Biochemist: The target is a DUF7674 domain-containing protein from Mucilaginibacter, possibly just one domain of it: MSAWRKRAIECLPSLKKDFEDPQTSIYGVFMELLPVTVASHKSNNVAQLKKNYDFAEWCFRQKSENLWNAAGVSFYEHLGDKSETL

The starting binder is an antibody Fv: VH: EVKLQESGGGLVQPGGSMKLSCVASGFTFSDAWLSWVRQSPEKGLEWVAEIDPQKLGGATHYAESVKGKFIISRDDSKSRLYLQMNSLRAEDTGIYYCVLFYTGPDQMIYWGQGTSVTVSS VL: DIQLTQSPAFMAASPGEKVTITCSVSSSDDIDELHWYQQKSETSPKPWIYGTSTLASGVPVRFSGSGSGTSYSLTISSMEAEDAATYYCQQDEVGSSTFGGGTKLEIK

Backbone model:
């Protein structure tokens, strides 16, 4: 199991089965992570926010285009949209 | 410092059994994904099995070539990883490595020194 | 399982030569990055390049990794005697983890 799948499971253990599925892409992971991140901002869940942002930052720093592009377009760009409404 | 040390290898007859052990230190053992990788001249490096962190349910995963005859397990209280090998055949001959994956700022992968397994009549 | 094919299986290089070792992947749809290991005689494999192009700690800057999709490479800009080793590629993203067959690199 790849490093990004293992890291994603650590962020959201309840979705372990989904993140282990070979059909789940890194973009699918961020689709699940984004609403949890928005909810964690609203509830001031600092521990969950740290996990989610650490994962996204790790993906963004990878040389793999899929990993850094997914972090950019599926996570950070959407959080910018959400912060405009907060 | 992360340290991994394998033991329990040796000579075994075809159809026999053997249990490998790996003792680990220098990290939070319960947080690690742990695996066995073997190496032979004929097949090179081959992933054998992996076990999830216990706090994530401790699920086990096997290569198709060993499914049903090898059993991976962990004892977090002793910081030990095990591989029970049954129904051994000549193609199971090789050096068996304990491998650790630990999440951190960098990708943390550690390999032990290996233990030799020879299946021969 | 994804098959990894390394090329060449064996090569020799003189000090100062540029060396390129390739790893071909059976399917690009299921892999985002590739890892490289260095193994010297009588020792275990060492993580060398992870995430396609990130050098492991202590790896000389003359090493680099690149690639995407089905084609990945390890490059040594200027061969040194200590670089003589066997190099393996690995994928760990789809199904069972798989390794390439290795490239044995010797110094001339």
């Amino acid at each position: 199991m790849s490093a990004w799948r293992k890291r994603a499971i650590e962020c959201l253990p309840s979705l372990k089965k989904d993140f282990e599925d070979p059909q789940t892409s890194i973009y699918g992971v961020f689709m699940e992570l984004l609403p949890v991140t928005v909810a964690s901002h609203k509830s001031n869940n600092v521990a969950q926010l740290k996990k989610n942002y650490d994962f996204a930052e790790w993906c963004f720093r990878q040389k793999s285009e899929n990993l850094w592009n997914a972090a950019g377009v599926s996570f950070y760009e959407h959080l910018g949209d959400k912060s405009e409404t907060l | 410092e992360v340290k991994l040390q394998e033991s329990g290898g040796g000579l075994v007859q075809p159809g026999g059994s053997m249990k490998l052990s790996c003792v680990a230190s220098g990290f939070t053992f319960s947080d690690a994904w742990l695996s066995w990788v073997r190496q032979s001249p004929e097949k090179g490096l081959e992933w054998v099995a992996e076990i999830d962190p216990q706090k994530l349910g401790g699920a086990t995963h096997y290569a198709e070539s060993v499914k049903g005859k090898f059993i991976i397990s962990r004892d977090d209280s002793k910081s030990r990883l095990y591989l029970q090998m049954n129904s051994l055949r000549a193609e199971d001959t090789g050096i068996y490595y304990c491998v650790l994956f630990y999440t951190g700022p960098d990708q943390m992968i550690y390999w032990g020194q290996g233990t030799s397994v020879t299946v021969s009549s | 399982d994804i098959q990894l094919t390394q090329s060449p299986a064996f090569m020799a290089a003189s000090p100062g030569e540029k060396v390129t070792i390739t790893c071909s992947v059976s399917s690009s749809d299921d892999i985002d990055e590739l890892h490289w290991y260095q193994q010297k005689s009588e020792t275990s494999p060492k993580p060398w390049i992870y995430g396609t192009s990130t050098l492991a700690s202590g790896v000389p800057v003359r090493f680099s990794g690149s690639g995407s999709g089905t084609s990945y490479s390890l490059t040594i800009s200027s061969m040194e005697a200590e670089d003589a080793a066997t190099y393996y590629c690995q994928q760990d993203e789809v199904g069972s983890s798989t390794f390439g067959g290795g490239t044995k690199l010797e110094i001339k």

Each chain is numbered sequentially, without an antibody scheme. Where do they meet?

Structural biologist: Mainly at the target's N-terminus and the helical stretch that follows. The heavy chain covers target Ala3, Lys6, Arg7, Ile9, Glu10, Pro13 and Lys16, while the light chain reaches Met1, Ser2, Trp4, Ser64 and Asn66. All structures and effects here come from computation, with nothing measured by experiment. Each mutant is compared with the template, the best design so far.

Biochemist: What would you expect heavy W33D with heavy E50W to do to binding?

Structural biologist: Probably weaken it greatly. In the template, Trp33 in CDR-H1 lies against target Lys6 and Glu10, and Glu50 in CDR-H2 forms a salt bridge with Lys6. The mutant has no reliable docked structure, and this pair alone cannot tell us which mutation is responsible.

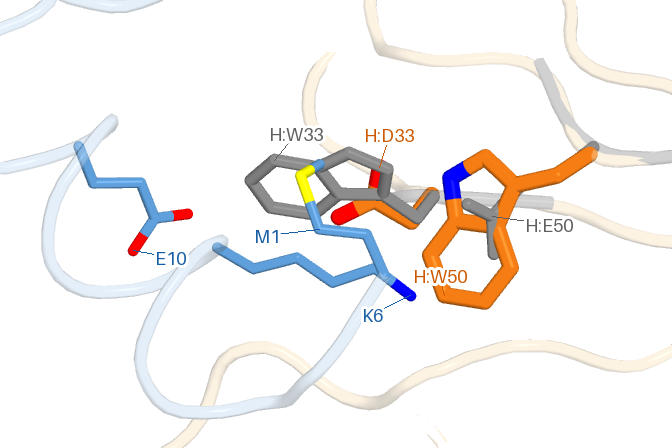
Heavy W33D and E50W laid onto the template's pose near target Met1, Lys6 and Glu10, with old side chains gray, new ones orange and target residues blue. Here and below, any dashes link polar atoms that lie close in one sampled model; the description keeps to bonds found in a majority of the models.

Biochemist: Does heavy W33E alone bind more tightly or more loosely than the template?

Structural biologist: Far more loosely, by prediction, again without a dependable pose. Glutamate might seem a partner for target Lys6, but it gives up the broad ring and would bring negative charge near target Glu10.

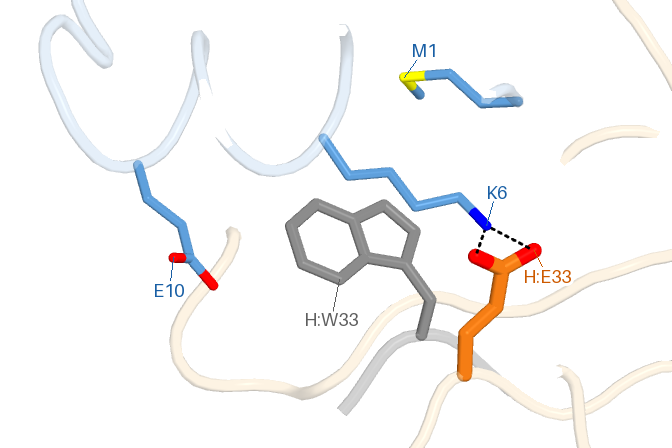
Heavy W33E with target Met1, Lys6 and Glu10.

Biochemist: Is light V94I going to bind worse?

Structural biologist: No, it is predicted to bind about equally. Val94 in CDR-L3 has no consistent contact at this stage, whereas the longer isoleucine reaches target Pro22. That nonpolar contact apparently adds little, so valine stays.

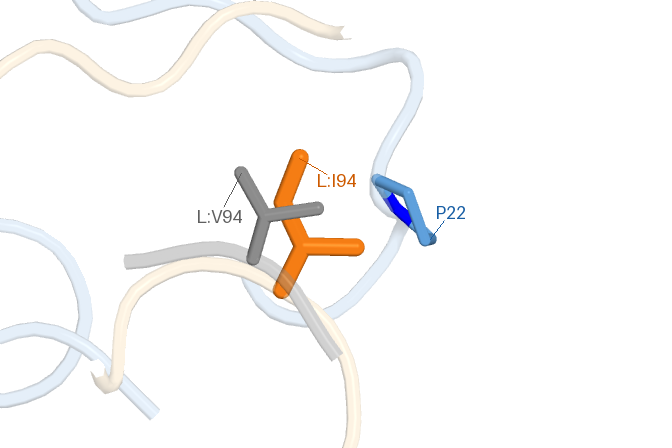
Light V94I with target Pro22.

Biochemist: Is the interaction likely to be reinforced by heavy E50A?

Structural biologist: No, likely left as is. The salt bridge to target Lys6 disappears, as do hydrogen bonds from heavy Gly104 to target Arg7 and light Asp32 to target Asn66. Meanwhile heavy Trp33 reaches target Ile9 and trades packing on Glu10 for a hydrogen bond, and heavy Met108 meets target Ala3. These shifts may compensate. The template keeps Glu50.

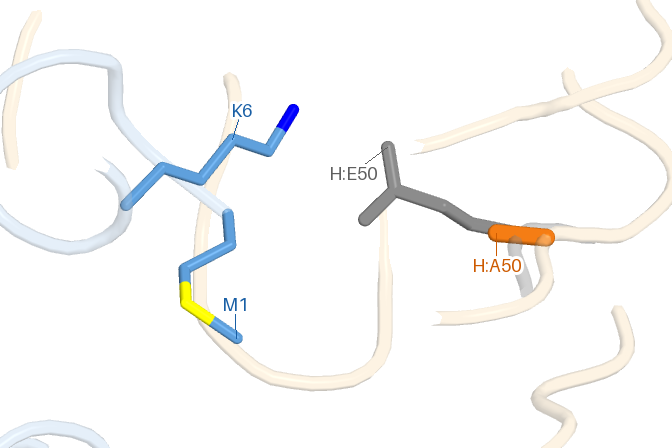
Heavy E50A with target Met1 and Lys6.

Biochemist: What should light E93G do to binding?

Structural biologist: Probably strengthen it. Glu93 in CDR-L3 rests against target Ser2; glycine instead makes a backbone-to-backbone hydrogen bond with it, replacing the one from light Asp92. Light Asp32 leaves target Asn66, packs against Ser2 and Trp4, and hydrogen-bonds to Ser2. Glycine's flexibility may let the light chain settle around the N-terminus. This becomes the template.

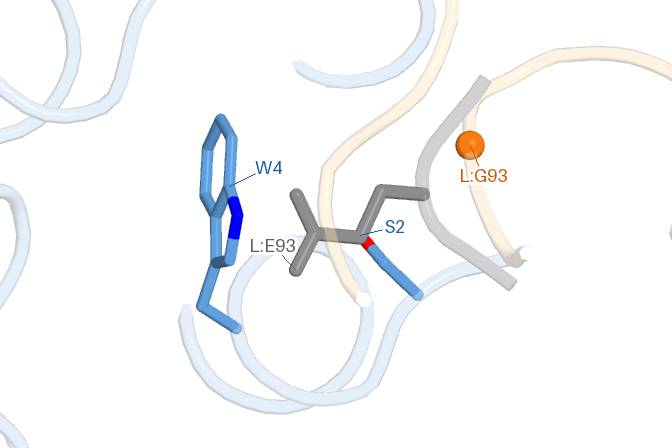
Light E93G with target Ser2 and Trp4.

Biochemist: Is heavy W33F a tighter or a looser binder?

Structural biologist: Looser, in the prediction. Trp33 now lies against target Met1 and Lys6. Phenylalanine keeps both and adds Glu10, while heavy Thr103 gains a backbone hydrogen bond to target Arg7. The contacts don't explain the decline, though the larger indole may fill the space better. Tryptophan stays.

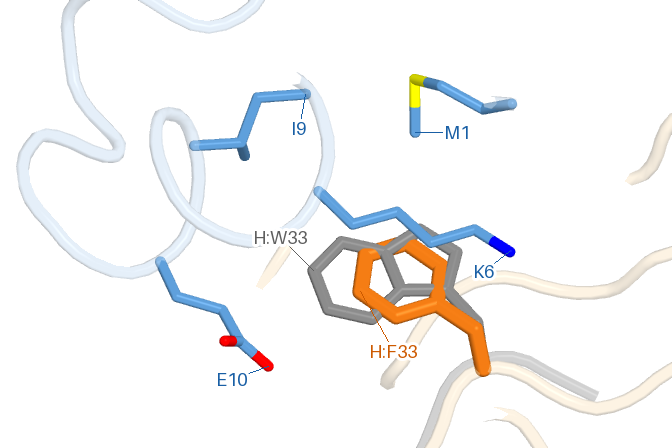
Heavy W33F with target Met1, Lys6, Ile9 and Glu10.

Biochemist: Will heavy L56F with light D92E bind worse?

Structural biologist: No, the prediction is better, and both enter the template. Leu56 in CDR-H2 covers target Ile9 and Pro13; phenylalanine extends that to Glu10 and Lys16, plausibly because a flat ring can lie along their aliphatic stems. In CDR-L3, Glu92 keeps aspartate's packing against target Met1 and Ser2 and adds a hydrogen bond to the Met1 backbone. Neither appears alone, so the credit can't be divided.

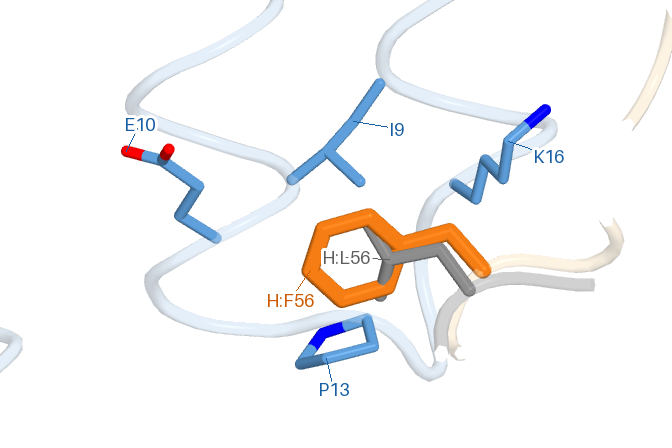
Heavy L56F with target Ile9, Glu10, Pro13 and Lys16.

Biochemist: Is heavy D106H likely to reinforce the interaction?

Structural biologist: No, it likely makes no real difference. Neither aspartate nor histidine at this CDR-H3 position keeps hold of the target, which presumably explains why the charge matters so little. The template is unchanged.

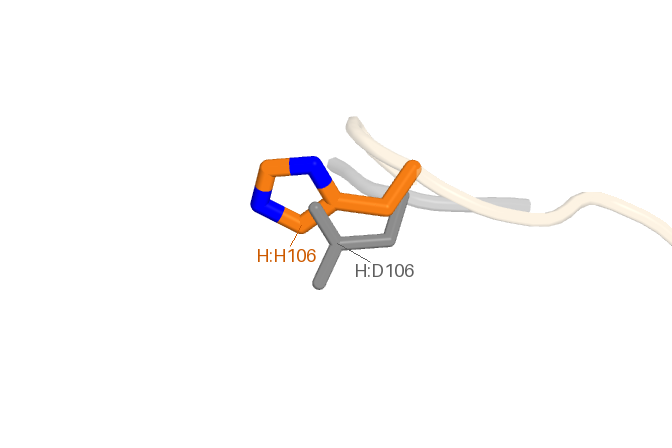
Heavy D106H, with no target residue close enough to draw.

Biochemist: What do you expect from light D32S?

Structural biologist: Probably weaker binding. Asp32 in CDR-L1 now hydrogen-bonds to target Ser2, packs against Ser2, Trp4 and Arg5, and forms a salt bridge with Arg5. Serine, shorter and uncharged, only grazes Trp4. A regained backbone hydrogen bond from heavy Gly104 to target Arg7 seems insufficient compensation, and aspartate stays.

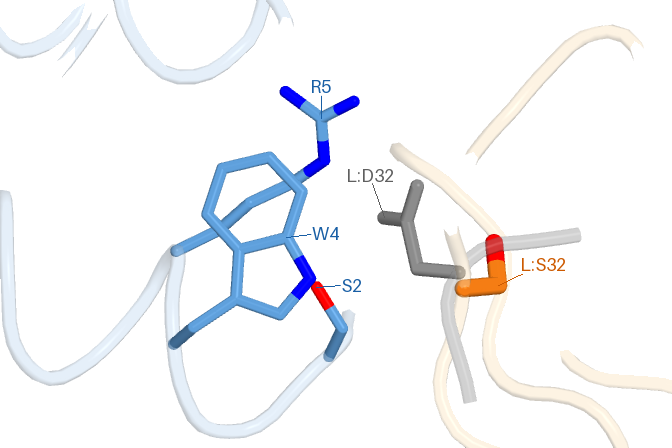
Light D32S with target Ser2, Trp4 and Arg5.

Biochemist: Does heavy W33I bind more tightly or more loosely than the template?

Structural biologist: It is predicted to bind far more loosely. Trp33 spans target Met1, Lys6, Ile9 and Glu10 in this template, while the isoleucine mutant finds no convincing pose. Hydrophobicity alone seems inadequate: a compact, branched side chain cannot offer the same flat surface.

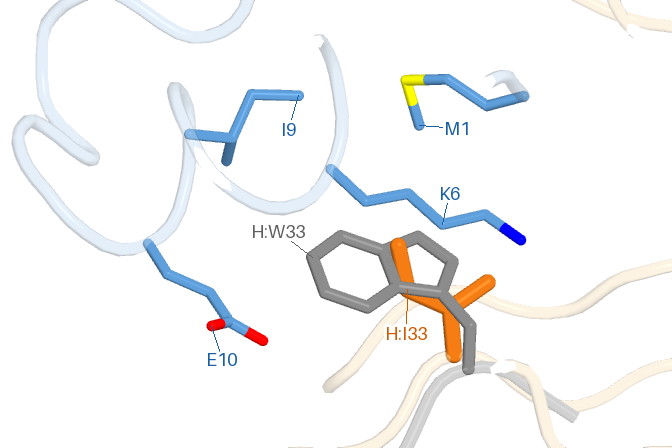
Heavy W33I with target Met1, Lys6, Ile9 and Glu10.

Biochemist: Is heavy W33Y with light G93I going to bind worse?

Structural biologist: Yes, far worse by prediction. Tyrosine keeps target Met1 and Lys6 but loses Ile9 and Glu10. Ile93 makes its backbone hydrogen bond to target Met1 instead of Ser2. Light Glu33 also loses a hydrogen bond to the target Trp4 backbone, and light Val94 loses the contact it has acquired with target Pro22. Either mutation could be responsible, and neither is kept.

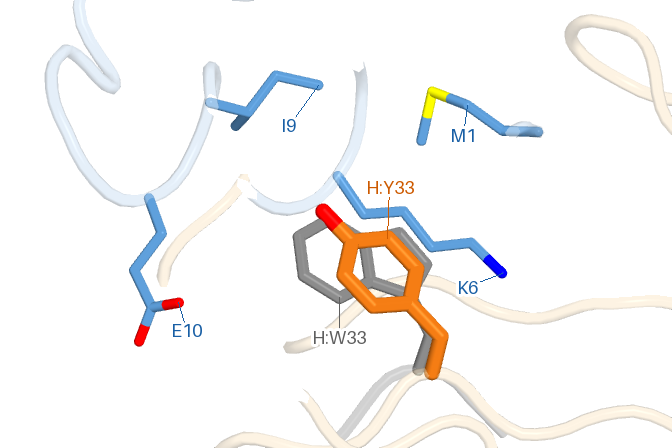
Heavy W33Y with target Met1, Lys6, Ile9 and Glu10.

Biochemist: Is the interaction likely to be reinforced by heavy F101S?

Structural biologist: No, likely undermined. Phe101 in CDR-H3 sits against target Ala3 and Lys6, whereas serine just brushes Lys6. Heavy Tyr102 picks up target Lys6 and Arg7 and a hydrogen bond to Glu10, while heavy Thr103 loses its packing on Arg7. That rearrangement apparently cannot replace the ring's nonpolar coverage, so Phe101 stays.

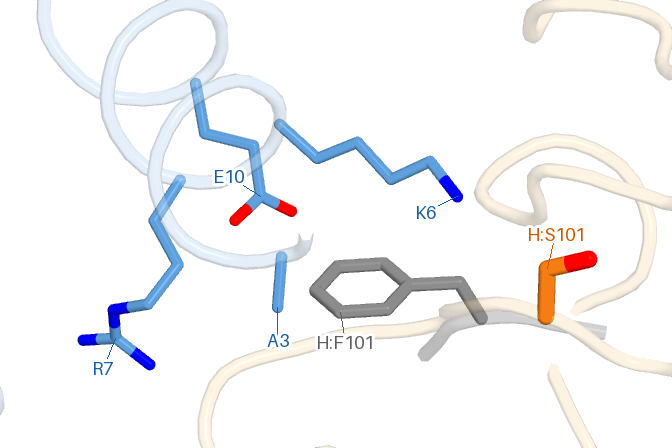
Heavy F101S with target Ala3, Lys6, Arg7 and Glu10.

Biochemist: What would heavy D31T do to binding, if anything?

Structural biologist: Probably nothing. Both side chains at this CDR-H1 position only skim target Glu10, perhaps too lightly for removing a like charge to help. Light Asp32 loses its packing against target Arg5, without evident cost. The template keeps Asp31.

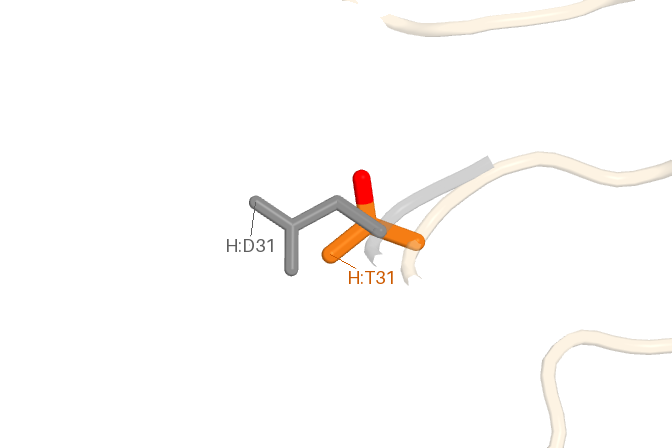
Heavy D31T, with no target residue close enough to draw.

Biochemist: Does light G51D bind more tightly or more loosely?

Structural biologist: More tightly, according to the prediction, and it joins the template. Gly51 in CDR-L2 grazes target Ser64; aspartate grazes Ser64 and Leu67. Light Asp32 stops packing against target Arg5 but retains the salt bridge. Such faint new contact doesn't account for the gain.

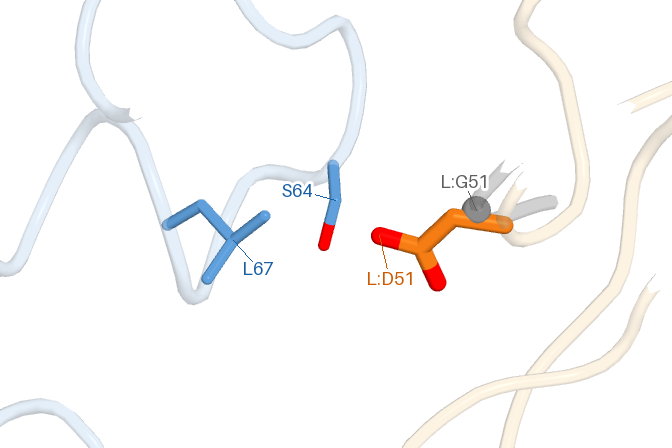
Light G51D with target Ser64 and Leu67.

Biochemist: Is light E33L going to bind worse?

Structural biologist: Yes, it is expected to be far worse. Glu33 in CDR-L1 packs against target Ser2, Ala3 and Trp4 and hydrogen-bonds to the backbone of Ala3 and Trp4. Leucine preserves the packing but cannot make those bonds. Backbone NH groups at the start of a helix often lack partners, so a carboxylate probably suits this spot. Light Asp32 regains packing on target Arg5, but heavy Met108 loses target Ala3 and light Glu92 loses its hydrogen bond to target Met1. Glutamate stays.

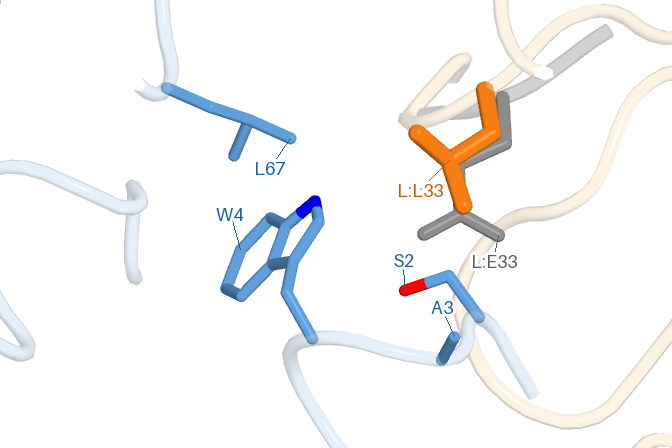
Light E33L with target Ser2, Ala3, Trp4 and Leu67.

Biochemist: Is light D32P likely to reinforce the interaction?

Structural biologist: No, likely to undermine it severely. Proline keeps none of aspartate's contacts with target Ser2, Trp4 and Arg5, and heavy Met108 loses target Ala3. New hydrogen bonds from heavy Glu50 to the target Met1 backbone and heavy Thr103 to target Glu10 don't rescue it. Like serine, proline lacks the carboxylate, and its rigid ring may also distort the loop.

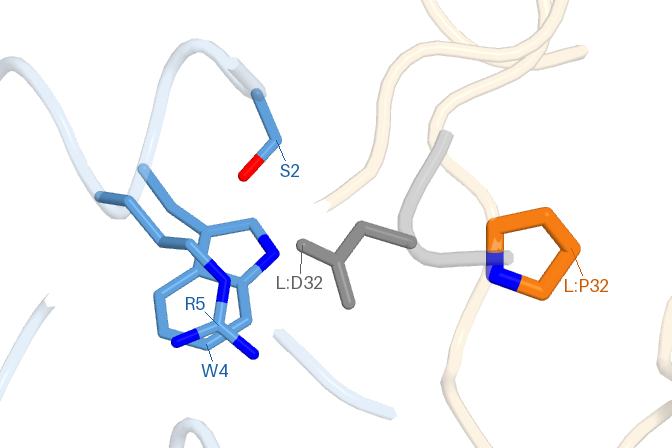
Light D32P with target Ser2, Trp4 and Arg5.

Biochemist: Which design is best overall?

Structural biologist: The one carrying heavy L56F and light G51D, D92E and E93G. It has a confidently modelled interface and is predicted to bind far better than the start: VH: EVKLQESGGGLVQPGGSMKLSCVASGFTFSDAWLSWVRQSPEKGLEWVAEIDPQKFGGATHYAESVKGKFIISRDDSKSRLYLQMNSLRAEDTGIYYCVLFYTGPDQMIYWGQGTSVTVSS VL: DIQLTQSPAFMAASPGEKVTITCSVSSSDDIDELHWYQQKSETSPKPWIYDTSTLASGVPVRFSGSGSGTSYSLTISSMEAEDAATYYCQQEGVGSSTFGGGTKLEIK

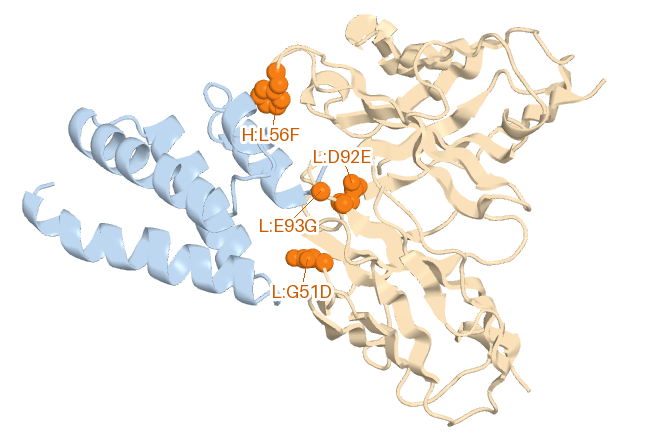
The whole final complex, target pale blue and binder pale orange, with side chains that differ from the start as orange spheres.

Biochemist: So what does this target want from a binder?

Structural biologist: The predictions favor aromatic rings along its helix: tryptophan at heavy 33 over target Met1, Lys6, Ile9 and Glu10, and phenylalanine at heavy 101 over Ala3 and Lys6. At the N-terminal end they favor carboxylates, with light Asp32 engaging target Ser2 and Arg5, and light Glu33 holding the backbone of Ala3 and Trp4. Glycine suits light 93, next to target Ser2. Heavy Phe56 and light Glu92 are favored as a pair, and light Asp51 for unclear reasons.

The substitutions tried at heavy 31, 50 and 106 and light 94 matter little individually, even the one that removes a salt bridge. The predictions argue against replacing heavy Trp33, even with a smaller aromatic, shrinking heavy Phe101, or taking the carboxylate from light 32 or 33.